How does a small helical protein cover a surface that is both greasy and charged? This site on the cell division protein SepF from Cyanobacteriota mixes phenylalanines and a glycine-rich stretch of helix with acidic and basic side chains, so a binder has to bury nonpolar surface without stranding charges away from water.

Target sequence: METPFGTWFHEVVVMTPGRFEEAVEAVLAVQQFKTVVLHLSAMAPEEAQRTIDFVSGGVFALDGQSERLGDTVFLFAPALVTISRDGDEQG

Starting minibinder, 92 residues: MSLVEILEERMERFERKVEEMRRRGEDRELLERAERFAEMMRENRGLMRRVAEELRGEPELTPETIRREVRRVSGEEDSFDPTFLLVALLLR

This is the structural model for those sequences.
């Protein structure tokens, strides 16, 4: 008997990569239907920009959603997961 | 459909998504990041296509298999080539 809670209970991963090479894991996590909170504070500004450009594009290609949560903090959700902000309507 | 055709279709789909976002005028920061990603795709298109051609005989498209073919086709020792990641994302 299958539970109605399948995709409702998916993993949220918090990552603080020190290098661009670790960005792959963020995109792969979203491809595997996980939500990622990505902290870029451990990276030099130029490398952080490359990282966020890549992860943002990869998630966009996967039909996922992305939100900037702070100066160096981003949230990435897989397809079919909705990100809501206080006061927003998404349906 | 061949892997090359799938790759091209998904690249075109990405470009259409960027154009739609640009037309709506929302989320300028995401648009800029998506445009830089699209440029990365265009710059690596030739290598991505060659890798897709070499992968047509592979029973599974694992990250290890894709990385091996990217290294073979490019001849470069880059440990983190955008081409590898783009192919892995667009074909898997």
């Amino acid at each position: 008997m299958e539970t109605p809670f399948g995709t409702w209970f998916h993993e949220v991963v918090v990552m603080t990569p020190g290098r661009f090479e670790e960005a792959v894991e963020a995109v792969l996590a979203v491809q595997q239907f996980k939500t990622v909170v990505l902290h870029l504070s451990a990276m030099a500004p130029e490398e952080a920009q490359r990282t966020i450009d890549f992860v943002s594009g990869g998630v966009f290609a996967l039909d996922g959603q992305s939100e900037r949560l702070g100066d160096t903090v981003f949230l990435f959700a897989p397809a079919l997961v909705t990100i809501s902000r206080d006061g927003d309507e998404q349906g | 459909m061949s892997l090359v055709e799938i790759l091209e279709e998904r690249m075109e789909r990405f470009e259409r998504k960027v154009e739609e976002m640009r037309r709506r005028g929302e989320d300028r920061e995401l648009l800029e990041r998506a445009e830089r990603f699209a440029e990365m795709m265009r710059e690596n298109r030739g290598l991505m296509r060659r890798v897709a051609e070499e992968l047509r005989g592979e029973p599974e498209l694992t990250p290890e298999t894709i990385r091996r073919e990217v290294r073979r086709v490019s001849g470069e020792e880059d440990s983190f080539d955008p081409t590898f990641l783009l192919v892995a994302l667009l074909l898997r």

Every structure and effect on binding here was computed by a predictive model, and none was measured. Each candidate carried one substitution in the parent, meaning the best design up to that point.

The candidate with p.Arg36His ranked lower than the starting design. Arg36, in binder helix 2, had formed a salt bridge with target Asp53. Histidine still touched that aspartate and hydrogen-bonded to it, but it is shorter and mostly neutral, so losing the charge pair was the likely cost. Binder Arg33 also lost its hydrogen bond to target Ser56.

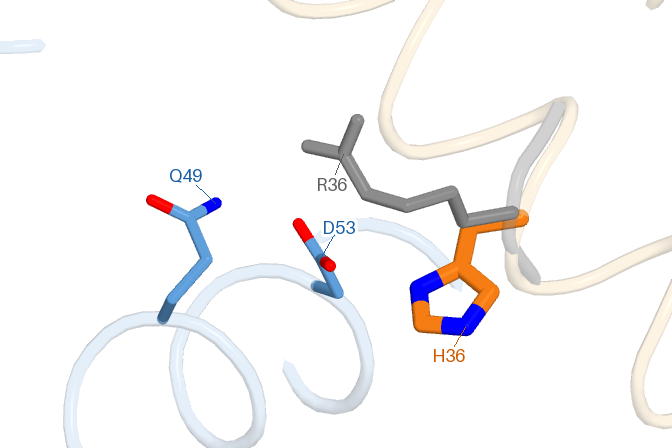
The p.Arg36His site, with the old side chain in gray, the new one in orange, and target Gln49 and Asp53 in blue. In every panel, a dashed line is a polar contact in that particular model; some don't hold up in repeat predictions, and the text doesn't count them.

One turn back along that helix, p.Arg33Thr was predicted to weaken binding. Arginine had lain against target Ile52 and Ser56 and hydrogen-bonded to the serine, whereas threonine only rested on Ser56. The binder shifted, bringing its Leu85 onto target Val27 and its Leu89 onto target Gly58 and Leu62, which apparently did not make up for the lost reach.

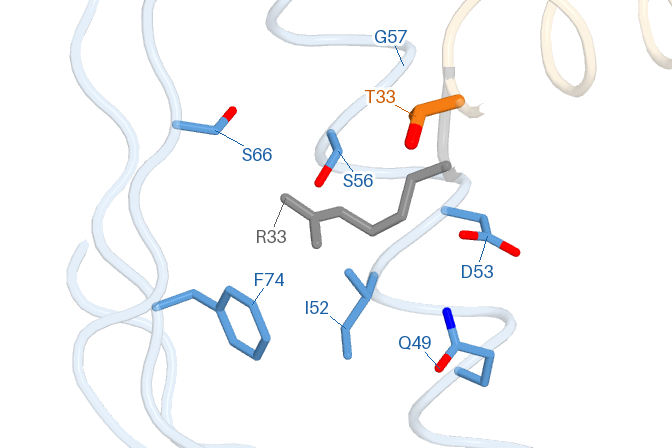
The p.Arg33Thr substitution among target residues including Ile52, Asp53 and Ser56.

With p.Arg33Val, predicted binding was far weaker. Valine touched target Asp53 and Ser56 but offered no side-chain hydrogen bond, and binder Phe80 came off target Phe20. Valine and threonine are both short, beta-branched and less suited to helices than arginine. The position seemed to need a long polar side chain, despite the like charge of target Arg68 nearby.

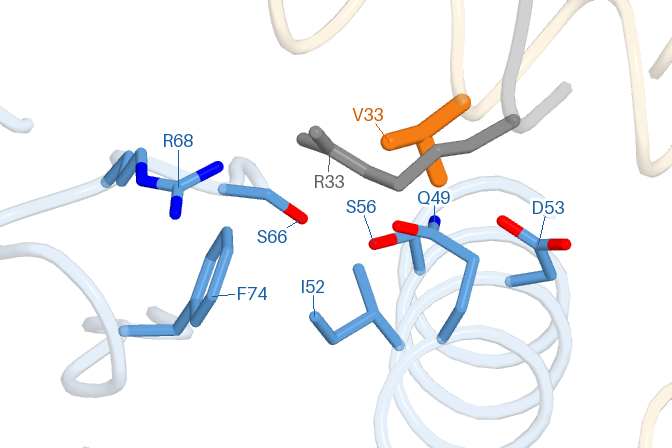
The p.Arg33Val substitution near target Ile52, Asp53, Ser56 and Arg68.

In binder helix 4, p.Phe80Leu ranked higher and became the parent. Leucine kept the contact with target Phe20, and a backbone hydrogen bond to target Arg50 appeared. Binder Arg67 gained a salt bridge with target Glu21, while binder Phe37 and Met40 left target Gly58 and Phe54, respectively. The smaller side chain may have let the binder settle differently.

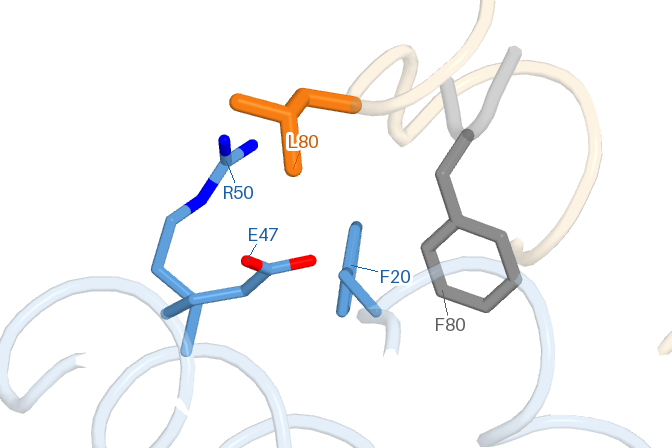
The p.Phe80Leu substitution beside target Phe20, Glu47 and Arg50, with the old binder overlaid on the new pose.

The substitution p.Glu29Leu was predicted to impair binding severely. Glu29, in binder helix 2, had paired with target Arg68, and leucine found no lasting partner. Binder Arg33 also lost its contact with target Ile52 and its hydrogen bond to target Ser56. The glutamate plausibly did two jobs, forming a salt bridge and easing repulsion between the two arginines.

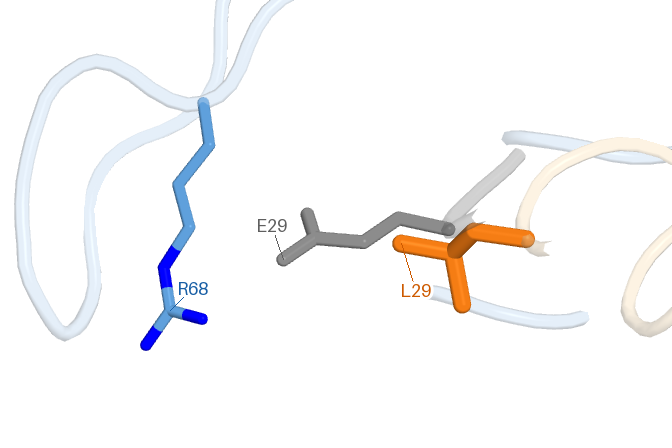
The p.Glu29Leu substitution and target Arg68.

Predicted binding was essentially unchanged by p.Leu80Arg, so leucine stayed. The backbone hydrogen bond to target Arg50 survived, but the contact with target Phe20 did not. Target Glu21 exchanged its salt bridge with binder Arg67 for a hydrogen bond with binder Ser79, so gains and losses may have roughly balanced.

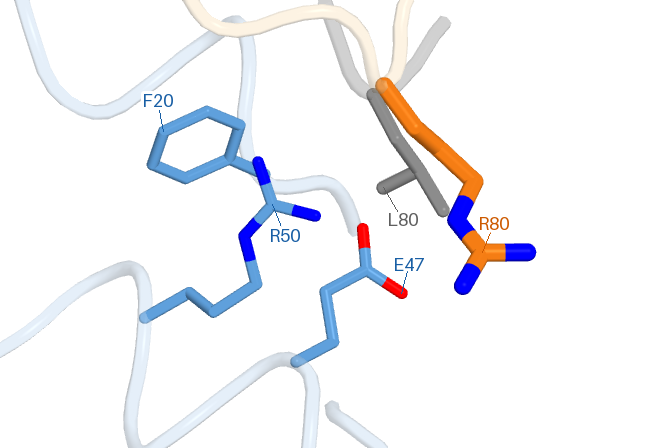
The p.Leu80Arg substitution with target Phe20, Glu47 and Arg50.

The p.Arg36Glu candidate ranked far lower. It could not be placed reliably on the target, so its contacts could not be interpreted. An acid facing target Asp53 would be expected to turn attraction into repulsion, which fit the milder loss seen with histidine.

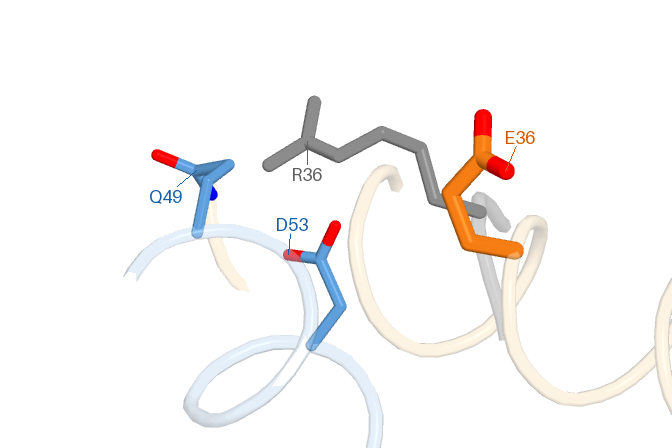
The p.Arg36Glu substitution with target Gln49 and Asp53.

In binder helix 4, p.Pro82Ala was predicted to strengthen binding and was carried forward. Proline had only grazed target Phe20 and Arg50, and alanine made no consistent contact, so the benefit was probably indirect. Alanine restores a backbone amide hydrogen and removes the constraint of the ring, perhaps letting the helix seat better. Binder Phe37 and Met40 regained target Gly58 and Phe54, and binder Leu80 reached target Glu21.

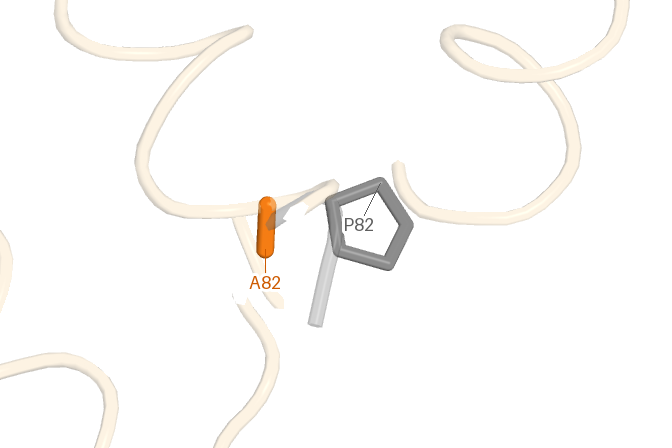
The p.Pro82Ala substitution, with the old binder overlaid on the new pose and no target residue near enough to draw.

In binder helix 1, p.Lys17Leu ranked level with the parent and was not kept. Lysine had leaned on target Phe60, hydrogen-bonded to its backbone and formed a salt bridge with target Asp63. Leucine retained only the nonpolar contact, and binder Phe37 left target Gly58. Compensation may have come from binder Leu30 meeting target Phe60, and from binder Arg33 hydrogen-bonding to target Ser66 and touching target Phe74.

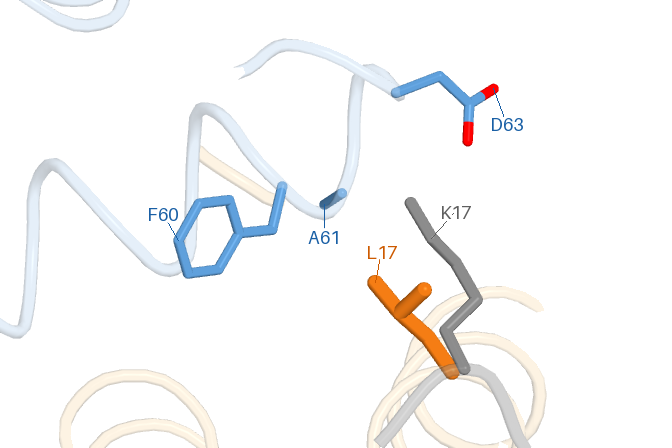
The p.Lys17Leu substitution beside target Phe60, Ala61 and Asp63.

Introducing p.Lys17Ile made no appreciable difference to predicted binding, and lysine remained. Isoleucine merely brushed target Phe60, Ala61 and Asp63, and the changes elsewhere matched those with leucine. The lysine's polar contacts seemed replaceable, at least when other residues took up new ones.

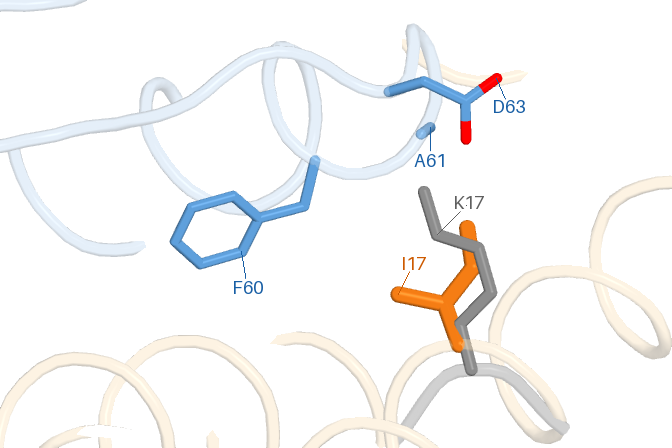
The p.Lys17Ile substitution beside target Phe60, Ala61 and Asp63.

The substitution p.Phe84Met was predicted to improve binding, giving a new parent. From binder helix 4, phenylalanine had contacted target Phe20, Glu21, Val24 and Phe54, and methionine kept all but Val24. Target Phe54 also gained binder Ala88 as a neighbor and lost binder Asp81. A flexible nonpolar chain may have fitted between the target's rings more easily than another rigid ring.

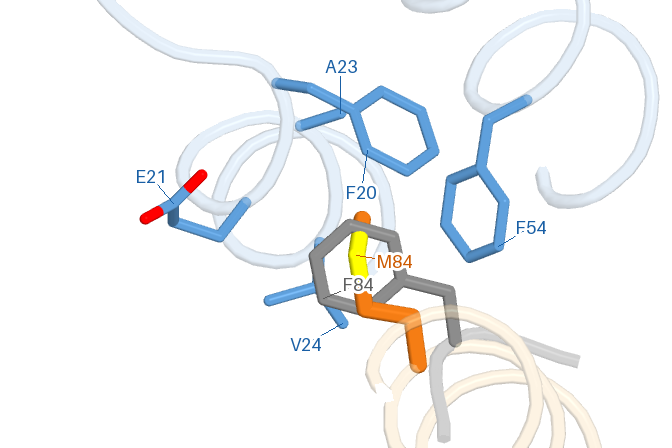
The p.Phe84Met substitution among target Phe20, Glu21, Ala23, Val24 and Phe54.

With p.Leu80Glu the ranking hardly moved, and the parent stood. Glutamate lay against target Phe20 and Glu21 as leucine had, despite bringing two negative charges close. Its methylene groups may have supplied the contact while water screened the carboxylate.

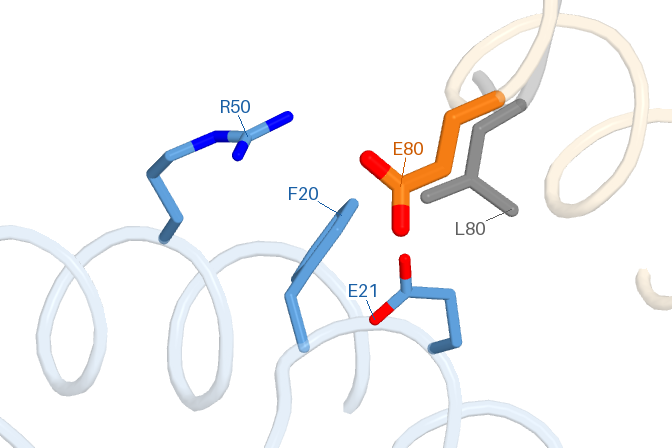
The p.Leu80Glu substitution near target Phe20, Glu21 and Arg50.

The substitution p.Lys17Trp was predicted to diminish binding. Tryptophan touched target Phe60 but gave up the hydrogen bond and salt bridge. Leucine and isoleucine had lost those without penalty, so bulk was the likelier cause. Their compensating contacts did not appear, binder Phe14 came off target Ala61, and binder Met21 came off target Phe60.

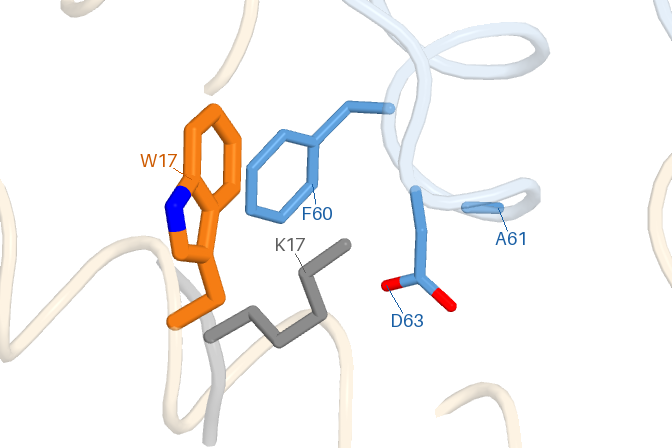
The p.Lys17Trp substitution beside target Phe60, Ala61 and Asp63.

The p.Leu80Met candidate ranked about even with the parent and was set aside. Methionine stayed against target Glu21 but left target Phe20. As with arginine, touching that ring from this position appeared optional.

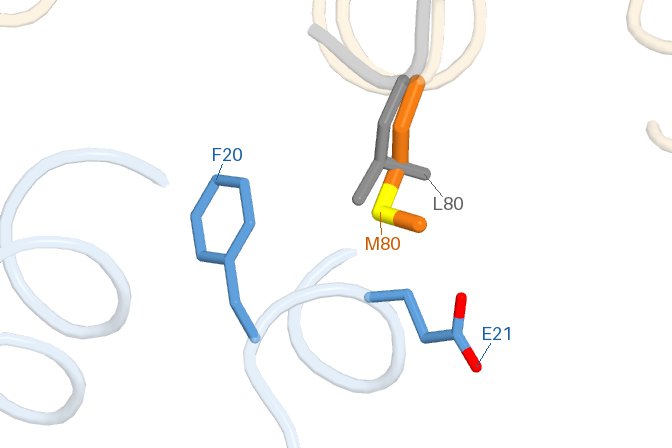
The p.Leu80Met substitution with target Phe20 and Glu21.

Predicted binding was much weaker with p.Phe37Leu. Phe37, in binder helix 2, had covered target Phe54, Gly57 and Gly58, and leucine no longer reached Gly58. Glycines leave a shallow hollow on a helix where a flat ring can lie against the backbone. Leucine probably filled it poorly, although the small change in contacts did not by itself explain so large a drop.

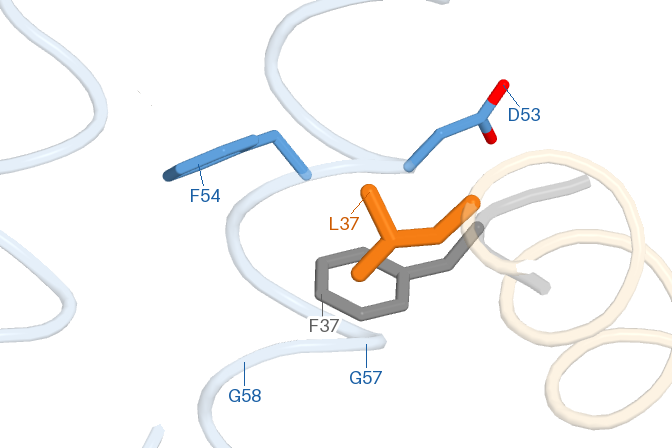
The p.Phe37Leu substitution with target Asp53, Phe54, Gly57 and Gly58.

In binder helix 4, p.Ala88Val left predicted binding much as it was, and alanine was retained. Valine kept the contact with target Phe54 and added target Val27, so extra nonpolar contact did not automatically earn a higher rank.

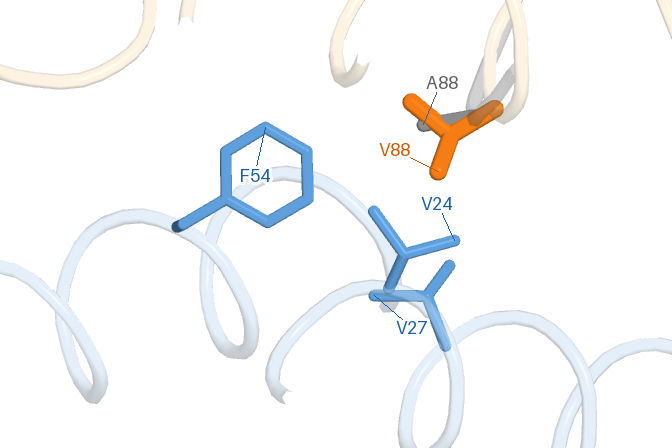
The p.Ala88Val substitution near target Val24, Val27 and Phe54.

At the adjacent position, p.Val87Ile ranked alongside the parent and was not adopted. Both side chains rested on target Val24 and Leu28, and the extra carbon found no new partner.

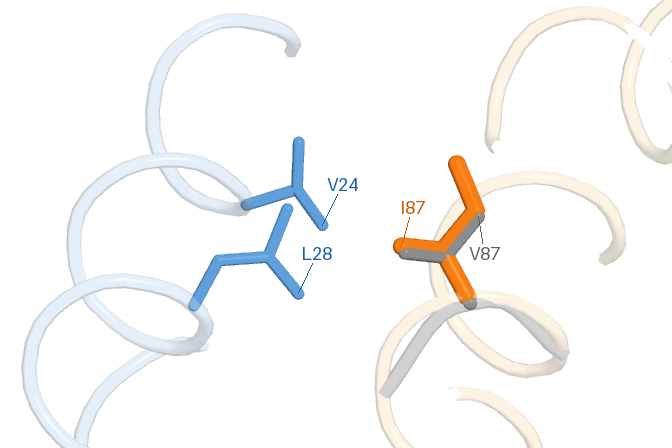
The p.Val87Ile substitution with target Val24 and Leu28.

The best design overall was p.Phe80Leu/p.Pro82Ala/p.Phe84Met, which ranked far higher than the start and had a confidently predicted interface.

Its sequence: MSLVEILEERMERFERKVEEMRRRGEDRELLERAERFAEMMRENRGLMRRVAEELRGEPELTPETIRREVRRVSGEEDSLDATMLLVALLLR

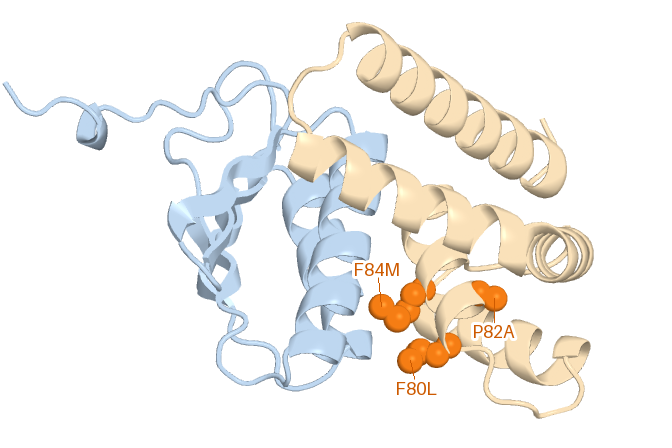
The whole final complex, with the target in pale blue, the binder in pale orange and the side chains that differ from the start as orange spheres.

For this target, the predictions favored a binder anchored by helix 2: an aromatic ring at 37 over target Phe54, Gly57 and Gly58, a positive charge at 36 facing target Asp53, a long hydrogen-bonding side chain at 33 reaching target Ile52 and Ser56, and an acid at 29 facing target Arg68. In helix 1, binder Phe14 and Met21 covered target Phe60 and binder Arg13 paired with target Asp63, though none was varied. Binder position 17 accepted lysine or a medium-sized aliphatic residue.

In binder helix 4, they favored methionine over phenylalanine at 84, against target Phe20 and Phe54, and alanine over proline at 82. Leucine outranked phenylalanine at binder position 80, where arginine, glutamate and methionine did about as well as leucine, and slightly larger side chains at 87 and 88 added nothing. The changes they disfavored were removing or reversing the helix 2 charge pairs, short branched residues at 33, leucine in place of the ring at 37, and tryptophan at 17.